# Antibody edits against ribosomal protein S17

The target is 30S ribosomal protein S17 from Halobacteriales, whose residues carry no prefix here: MRGQVIEGTVASTDMEKTVVVEREYDVYVPKYDRYMKRRSRVAAHAPACFDLQTGDTVRIAETRPLSKTKSHVVVEITDDGGEA

The starting antibody has heavy (H:) and light (L:) chains, each numbered sequentially: VH: DVQLQESGPSLVKPSQTLSLTCSVTGDSVRKNQWSWIRKFPGNRLEYMGYVSQHGRTYYNPSLKSRISITRDTSKNQYYLDLNSVTTEDTATYYCANFFGGYWGQGTLVTVSA VL: DIVLTQSPATLSVTPGNSVSLSCRASQSIDDFLHWYQQKSHESPRLLIKYSTLRQSGIPSRFRGRGRGTRFRLSINSVETEDFGMYFCQQLYSSPLTFGGGTKLEIK

Structure prediction before any mutation:
């Protein structure tokens, strides 16, 4: 395992065995002296039997690269706030 | 601190339905994916099936006409029903989360006349 | 169905020595393979996720490798608490399946 576990939301399931995971975070921008929201998207490997859908909250971990653009795998499906 | 515990009968007669309950504490049954797995005499493990976070069920084809996995999210429990059992269904039955990090302690179910 | 073949069926080892357990899949499962340990009268214990990712709390002497169809679990310097059954499991395709197991026993 080469990297940290990142939590994000499934943004797309259009590709076979791949989901696009989006994470929103705050970045301090000195020019404006405030925090601004940024989004990043990471392709992660996940088989169909994980039953992922857009809106699912997942954790992904970095692995050895599966392709030039895919170096993460879905390792857990986490709380999506359904308790509200 | 997630905990799973199986409950149900230890003895079932052939042709009856085997019904087990898994009680989950420390995690939400609604938000996660949950499995039933059994171990036969001789240390062979069989993955029976699971229910996804969306309520969809996935069954081992060898059991598809006999198996049902359901959940009750208000009780934070999920269930196994295995119909028309035979002595070949004698095994230790486990509940576990889909990703395999948490397992119940197992319950031995004997199918005998 | 994806068949997982574990070898050897039984592995005898003196504590302090290192071993390697094999799991072979009948088709590529990428790295969607977990390793479990099961001791007598206990539930299975997850050791390795996704071929290489050690579960929290698992000693560093356990290491996994492989991708595709060939996978190995290594145990460096086997300790007495390591004896028991070892199973691989694929999470690539339904139905999920287990290997037949390797028994690790004292020589």
């Amino acid at each position: 395992m080469r990297g940290q576990v990142i939590e994000g939301t499934v943004a797309s399931t259009d590709m076979e065995k791949t989901v696009v995971v989006e994470r929103e975070y705050d970045v301090y921008v000195p020019k404006y002296d405030r925090y601004m929201k940024r989004r990043s998207r990471v392709a992660a490997h996940a088989p169909a039997c994980f039953d992922l859908q857009t809106g699912d909250t997942v954790r992904i971990a970095e692995t050895r690269p599966l392709s030039k653009t895919k170096s993460h795998v879905v390792v857990e499906i986490t709380d999506d706030g359904g308790e509200a | 601190d997630v905990q799973l515990q199986e409950s149900g009968p230890s003895l079932v007669k052939p042709s009856q339905t085997l019904s087990l309950t898994c009680s989950v504490t420390g995690d939400s049954v609604r938000k996660n994916q949950w499995s039933w797995i059994r171990k036969f005499p001789g240390n062979r493990l069989e993955y029976m099936g699971y229910v996804s976070q969306h309520g969809r069920t996935y069954y081992n084809p060898s059991l598809k006409s006999r198996i049902s996995i359901t959940r009750d999210t208000s009780k934070n429990q999920y269930y196994l029903d295995l119909n028309s059992v035979t002595t070949e269904d004698t095994a230790t039955y486990y509940c576990a989360n889909f990703f395999g990090g948490y397992w119940g302690q197992g319950t031995l179910v004997t199918v005998s006349a | 169905d994806i068949v997982l073949t574990q070898s050897p069926a039984t592995l005898s080892v003196t504590p302090g020595n290192s071993v390697s357990l094999s799991c072979r899949a009948s088709q590529s499962i990428d790295d969607f393979l977990h390793w479990y340990q099961q001791k007598s009268h206990e539930s299975p214990r997850l050791l390795i996720k996704y071929s290489t990712l050690r579960q929290s709390g698992i000693p560093s002497r356990f290491r996994g490798r492989g991708r595709g169809t060939r996978f190995r679990l290594s145990i460096n310097s086997v300790e007495t608490e390591d004896f028991g059954m070892y199973f691989c499991q694929q999470l690539y395709s339904s139905p999920l399946t287990f290997g037949g197991g390797t028994k690790l026993e004292i020589k």

Every structure and binding effect here is computed, not measured.

## Round 1

Q: What do H:Ser28Ile, L:Asp31Leu and L:Tyr92Leu do to the starting design, our first baseline?

A: The variant scores about level, and the baseline stays. In CDR-L1, leucine rests against Val73, which aspartate did not reach. In CDR-L3, L:Leu92 adds contact with Pro47 but lacks tyrosine's hydrogen bond to Lys17. H:Ile28 only grazes Asp79. Gains and losses may cancel.

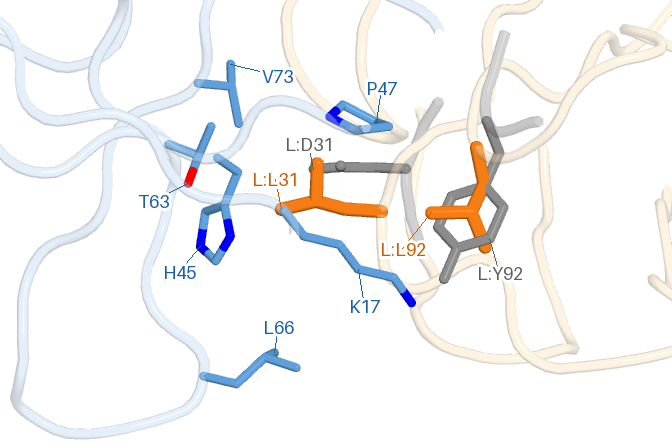
L:Tyr92Leu and L:Asp31Leu near Lys17, Pro47 and Val73, with old side chains gray, new ones orange and target residues blue. Here and below, any dashes link polar atoms that lie close in one sampled model; the text follows the consensus of the predictions, so the two can differ.

## Round 2

Q: How do H:Gln33Met, L:Tyr50Ile and L:Tyr92Leu fare together?

A: They score above the baseline, and all three carry forward. In CDR-H1, methionine keeps glutamine's contact with Ile77 and adds Phe50. In CDR-L2, isoleucine gives up a hydrogen bond to the Val74 backbone but covers Val73 as well as Val75. L:Leu92 again releases Lys17. Covering these nonpolar target residues plausibly outweighs the lost bonds.

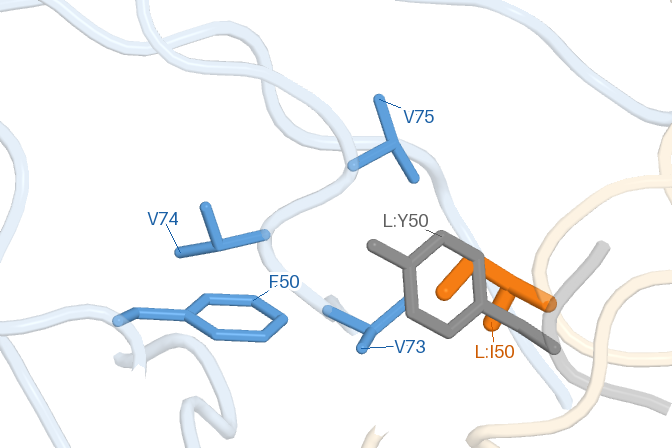
L:Tyr50Ile beside Val73, Val74 and Val75.

## Round 3

Q: What follows from H:Phe99Trp, L:Leu53Asn and L:Leu91Phe?

A: The design scores below the baseline and is dropped. In CDR-H3, tryptophan meets the same residues as phenylalanine: Phe50, Val75, Glu76 and Ile77. L:Asn53 loses leucine's faint contacts with Ala61 and Val75, while L:Phe91 presses against Phe50. Larger rings may crowd this patch, though the contacts do not show it.

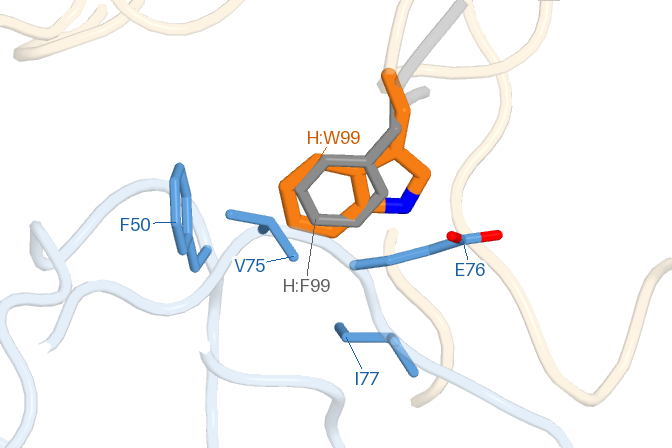
H:Phe99Trp among Phe50, Val75, Glu76 and Ile77.

## Round 4

Q: Where do H:Lys31Arg, H:Arg56Asn and L:Leu92Tyr leave us?

A: They score roughly even with the baseline, which stands. H:Arg31 still touches Asp79, but without lysine's salt bridge. In CDR-H2, H:Asn56 turns a slight contact with Asp51 into a hydrogen bond, and L:Tyr92 regains its bond to Lys17. This looks like an even exchange of polar contacts.

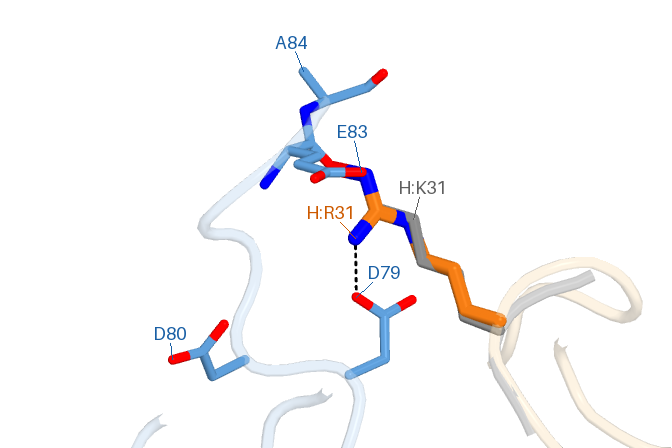
H:Lys31Arg near Asp79 and Glu83.

## Round 5

Q: What about H:Gln53His, H:His54Tyr and L:Leu91Val?

A: Again the variant scores level and is set aside. Both new CDR-H2 residues preserve hydrogen bonds to Asp56, which may explain the tolerance. H:His53 swaps glutamine's bonds to the Phe50 and Asp51 backbone for contact with Asp51 and Ile77. L:Val91, like leucine, only skims the target.

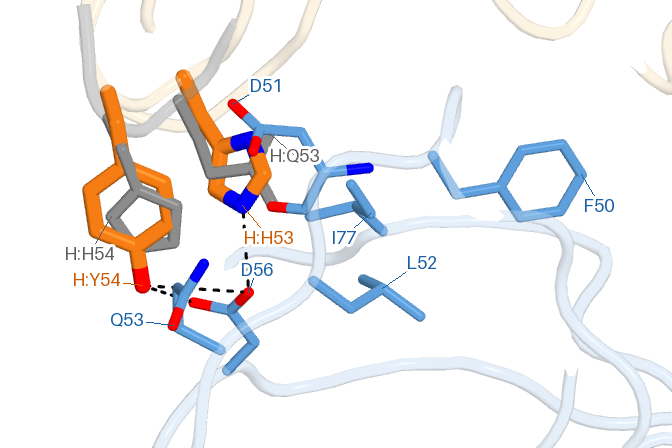
H:Gln53His and H:His54Tyr near Asp51, Gln53 and Asp56.

## Round 6

Q: How does the design respond to H:Lys31Gln, L:Asp30Thr and L:Leu91Phe?

A: It scores below the baseline, so none is kept. H:Gln31 trades the Asp79 salt bridge for a hydrogen bond to the Asp80 backbone. In CDR-L1, threonine loses aspartate's bond to His45 and finds no other partner. L:Phe91 again meets Phe50. Either the lost His45 bond or that ring, shared with round 3, could be responsible.

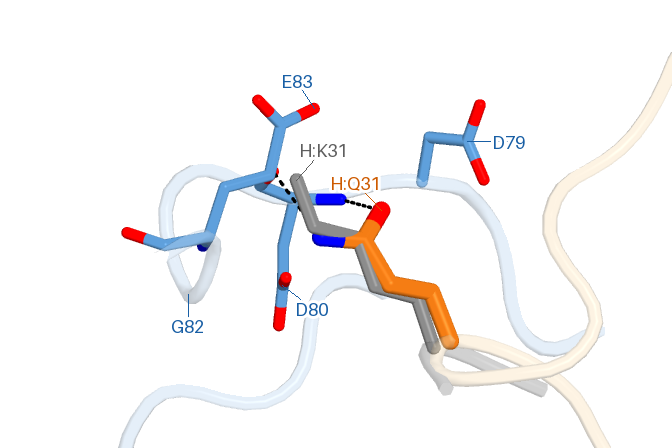
H:Lys31Gln near Asp79 and Asp80.

## Round 7

Q: What happens with H:Met33Tyr, H:His54Leu and L:Leu53Met?

A: This set scores far below the baseline and is discarded. H:Tyr33 gains hydrogen bonds to Asp56 and nearby backbone but loses methionine's packing against Phe50. H:Leu54 cannot bond to Asp56 as histidine did, and L:Met53 settles against Val75. H:Ser52 also lets go of Asp51, suggesting that the new bonds come at the expense of an existing network.

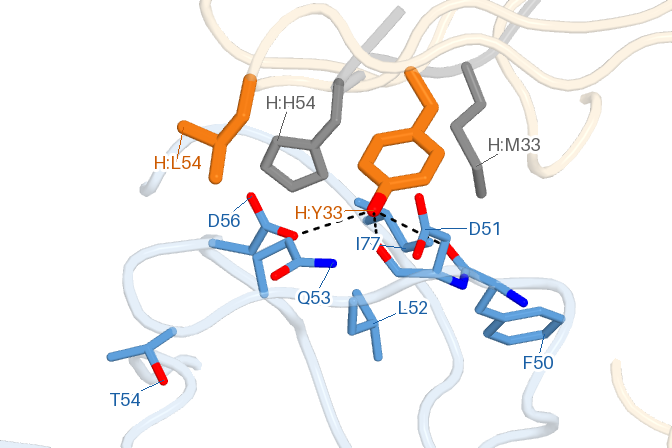
H:Met33Tyr and H:His54Leu around Phe50, Asp51 and Asp56.

## Round 8

Q: What is the effect of H:Phe98Tyr, L:Asp31Leu and L:Ile50Leu?

A: The result scores below the baseline, which we retain. In CDR-H3, tyrosine keeps phenylalanine's contact with Phe50 but loses Cys49. L:Leu31 reaches Val73, and L:Leu50 touches the same valines as isoleucine. A hydroxyl may suit this nonpolar spot poorly, but the contacts give no clear cause.

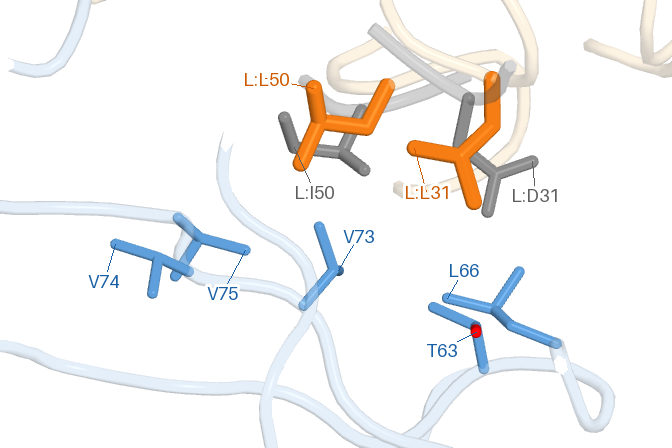
L:Ile50Leu and L:Asp31Leu near Leu66, Val73 and Val75.

## Round 9

Q: And if we combine H:Gly101Asn, L:Asp31Leu and L:Phe32Ile?

A: The combination scores above the baseline and replaces it. L:Leu31 now lies against both Leu66 and Val73, a nonpolar surface ill suited to aspartate. Next door, isoleucine keeps His45 and Pro47 but gives up phenylalanine's contacts with Phe50 and Val73. H:Asn101, in CDR-H3, brushes Glu76. L:Asp31Leu brought no net gain in two earlier sets, so it may need a smaller neighbor, though no variant isolates this.

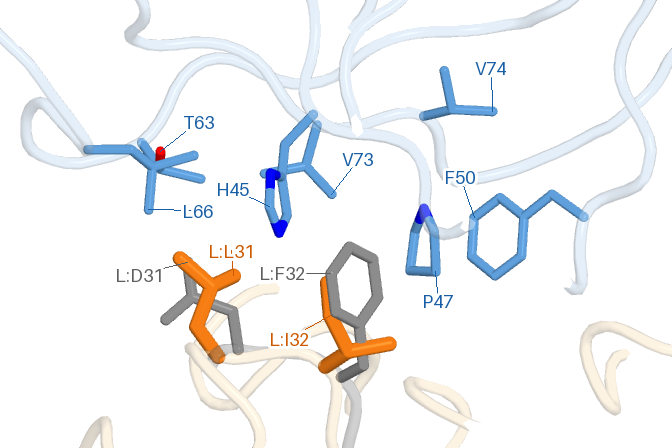
L:Phe32Ile and L:Asp31Leu near His45, Pro47, Leu66 and Val73.

## Round 10

Q: What do H:Ser52Arg, H:Asn101Tyr and L:Leu53Gln bring?

A: They score far below the baseline and go no further. Where serine bonded to Asp51, the much longer arginine forms salt bridges with Asp56 and Asp80. H:Tyr101 bonds to Glu76, and position L:53 moves from Gly3 to Met1. However, the antibody shifts, and H:Met33 loses Ile77. The new bonds apparently fail to repay the disturbed fit.

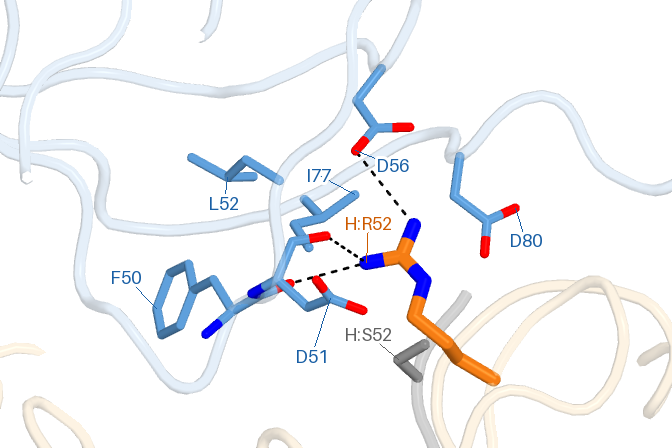
H:Ser52Arg near Asp51, Asp56 and Asp80.

## Round 11

Q: How do H:Tyr50Pro, H:Phe98Leu and L:Leu91Val compare?

A: Scoring far below the baseline, they are dropped. In CDR-H2, proline still touches Cys49 but lacks tyrosine's hydrogen bond to its backbone. H:Leu98 keeps contact with Phe50, and L:Val91 joins it, while L:Asp30 loses its bonds to Lys17 and His45. Since L:Val91 was tolerated in round 5, suspicion falls on the two lost aromatic rings.

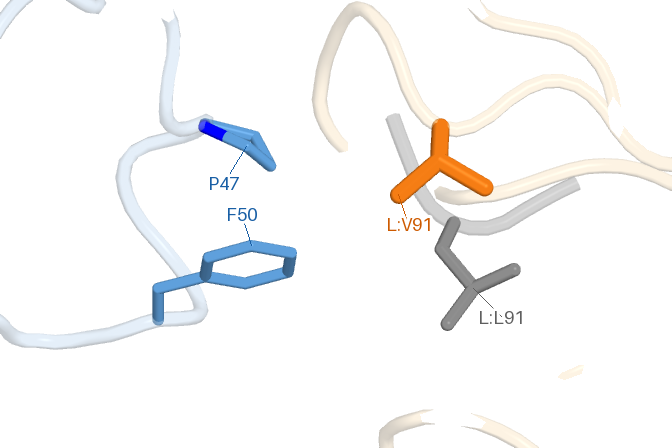
L:Leu91Val beside Pro47 and Phe50.

## Round 12

Q: What comes of H:Ser52Asn, H:His54Thr and L:Lys49Val?

A: The variant scores far below the baseline and is not kept. Its placement is too uncertain to read new contacts. In the baseline, H:Ser52 bonds to Asp51, H:His54 bonds to Asp56, and framework residue L:Lys49 holds both Glu76 and the Val75 backbone. Changing three partners of acidic residues at once may remove too much support.

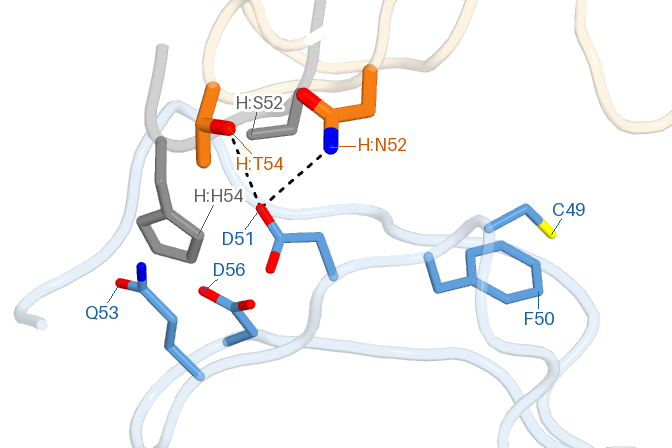
H:His54Thr and H:Ser52Asn with Asp51, Gln53 and Asp56.

## Round 13

Q: Where do H:Met33Tyr, H:His54Arg and H:Tyr58Ser land?

A: They score below the baseline, leaving it in place. H:Tyr33 keeps Phe50 and Ile77 this time and adds backbone bonds. H:Arg54 replaces histidine's bond with salt bridges to Asp51 and Asp56. But H:Ser58 loses tyrosine's hold on Asp51, and H:Tyr50 loses its packing against Cys49. Matching charges does not seem to make up for that lost fit.

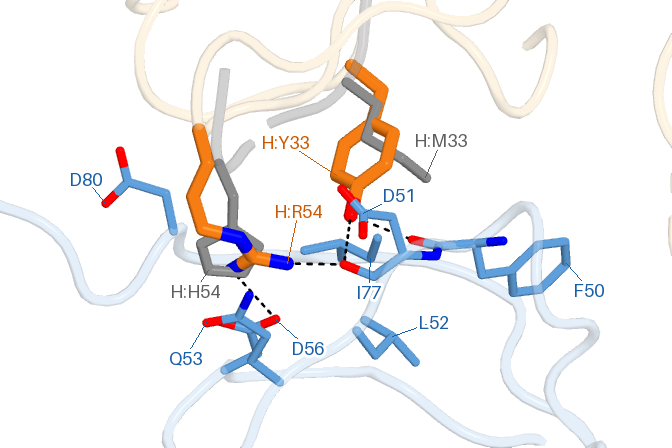
H:Met33Tyr and H:His54Arg near Phe50, Asp51 and Asp56.

## Round 14

Q: What do we get from H:Tyr50Met, H:His54Ser and H:Phe99Met?

A: The design scores far below the baseline and is discarded, with no reliable binding position predicted. The replaced rings held Cys49, Asp56 and the patch around Phe50 and Ile77, respectively. Flexible methionines and a short serine probably cannot reproduce their shapes, though we cannot separate the three effects.

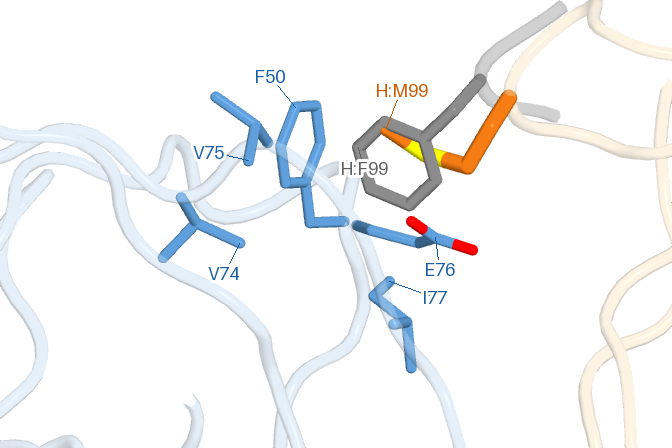
H:Phe99Met with Phe50, Val75 and Ile77.

## Round 15

Q: How do H:Arg56Asn, L:Ile50Tyr and L:Leu92Tyr perform?

A: They score below the baseline, so it stays. H:Asn56 turns a salt bridge with Asp51 into a hydrogen bond. The restored tyrosines bond to the Val74 backbone and Lys17 again, but L:Leu31 loses Val73 and framework residue L:Arg67 loses its bond to the Arg64 backbone. The other two edits were tolerated in round 4, hinting that bulky L:Tyr50 competes for space around Val73.

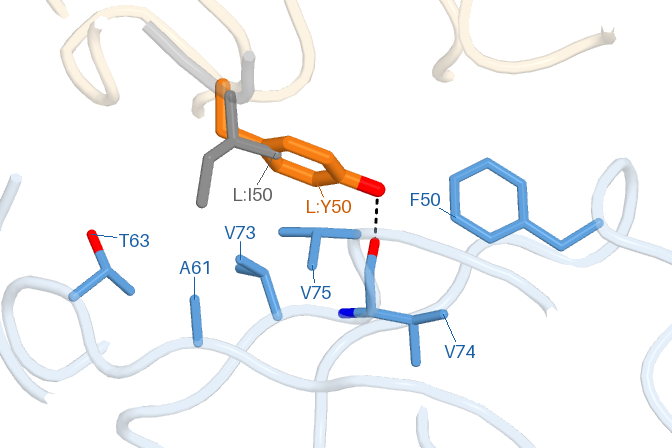
L:Ile50Tyr beside Phe50, Val73, Val74 and Val75.

## Round 16

Q: What changes with H:Asp27Arg, H:Met33Ile and L:Leu92Ile?

A: The variant scores on a par with the baseline and is not adopted. H:Arg27 removes a like-charge pairing with Asp79 but makes little contact itself. H:Ile33 still covers Phe50 and Ile77, and L:Ile92 still covers Pro47, so similar aliphatic side chains appear to serve at both sites.

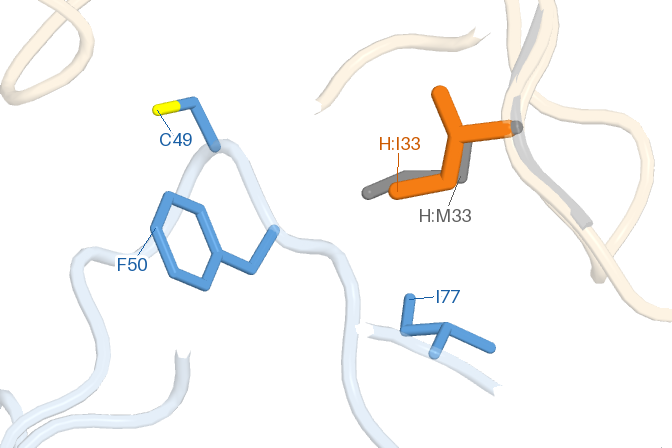
H:Met33Ile near Phe50 and Ile77.

## Round 17

Q: What do H:Ser28His, H:Lys31Tyr and H:Gln53Thr accomplish?

A: They score about the same, and the baseline holds. H:His28 grazes Asp79 as serine did, and H:Tyr31 takes over lysine's contact there. H:Thr53 loses glutamine's bonds to Asp56 and the Asp51 backbone, so those bonds seem dispensable while neighboring residues hold the two aspartates.

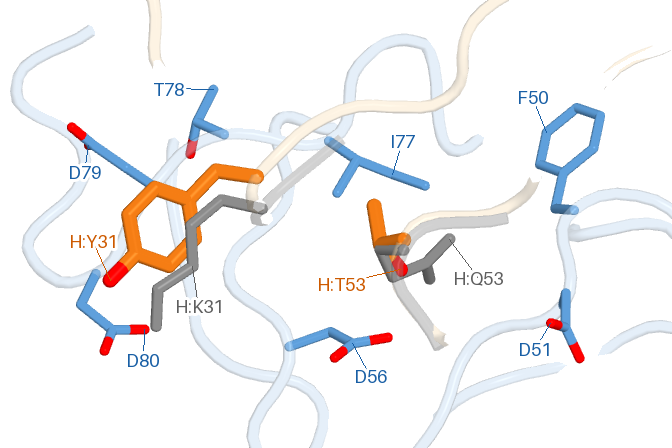
H:Lys31Tyr and H:Gln53Thr near Asp51, Asp56 and Asp79.

## Round 18

Q: How do H:Asp27Pro, H:Arg56Gly and L:Ser93Arg turn out?

A: This set scores level too and is not carried forward. H:Pro27 removes the negative charge near Asp79, which gains hydrogen bonds from H:Ser28 and H:Asn32. H:Gly56 forfeits the Asp51 salt bridge, and in CDR-L3, L:Arg93 trades a faint Cys49 contact for a positive charge near Lys17. These effects may offset one another.

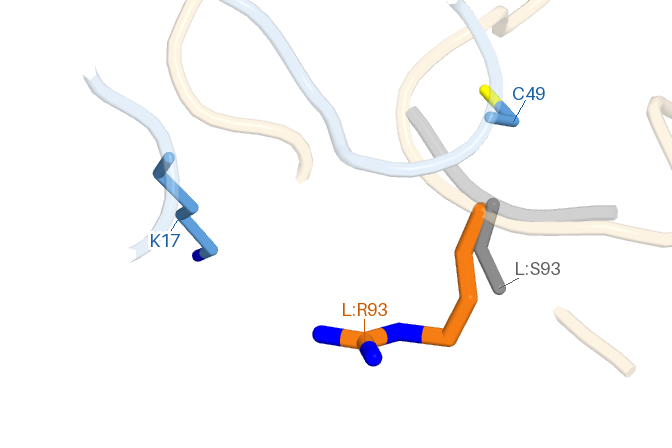
L:Ser93Arg near Lys17 and Cys49.

## What this target wants

The best design comes from round 9 and scores far above the start. It carries H:Gln33Met, H:Gly101Asn, L:Asp31Leu, L:Phe32Ile, L:Tyr50Ile and L:Tyr92Leu: VH: DVQLQESGPSLVKPSQTLSLTCSVTGDSVRKNMWSWIRKFPGNRLEYMGYVSQHGRTYYNPSLKSRISITRDTSKNQYYLDLNSVTTEDTATYYCANFFGNYWGQGTLVTVSA VL: DIVLTQSPATLSVTPGNSVSLSCRASQSIDLILHWYQQKSHESPRLLIKISTLRQSGIPSRFRGRGRGTRFRLSINSVETEDFGMYFCQQLLSSPLTFGGGTKLEIK

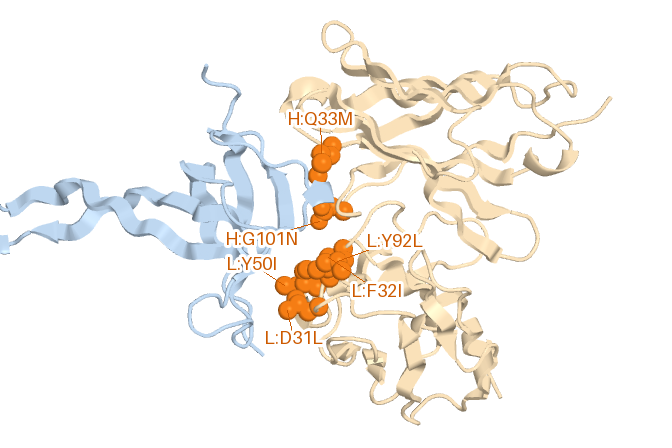
The final complex, with the target pale blue, the binder pale orange and side chains that differ from the start as orange spheres.

The predictions favor nonpolar cover for Phe50, Val75 and Ile77, using phenylalanine at H:98 and H:99 and methionine or isoleucine at H:33. They favor aliphatic residues at L:31, L:32, L:50 and L:92, facing Pro47, Leu66 and the valines. Around this core, they favor keeping H:Tyr50 on Cys49, H:Ser52 and H:Tyr58 on Asp51, histidine or tyrosine at H:54 on Asp56, L:Asp30 on His45 and Lys17, and L:Lys49 on Glu76. H:27, H:28, H:31, H:53 and H:56 look more permissive.

Because edits came in groups, the cautions are inferences. The predictions disfavor aromatic rings at H:33 and L:91, replacing those at H:50, H:98 and H:99, and adding salt bridges at the cost of the existing fit.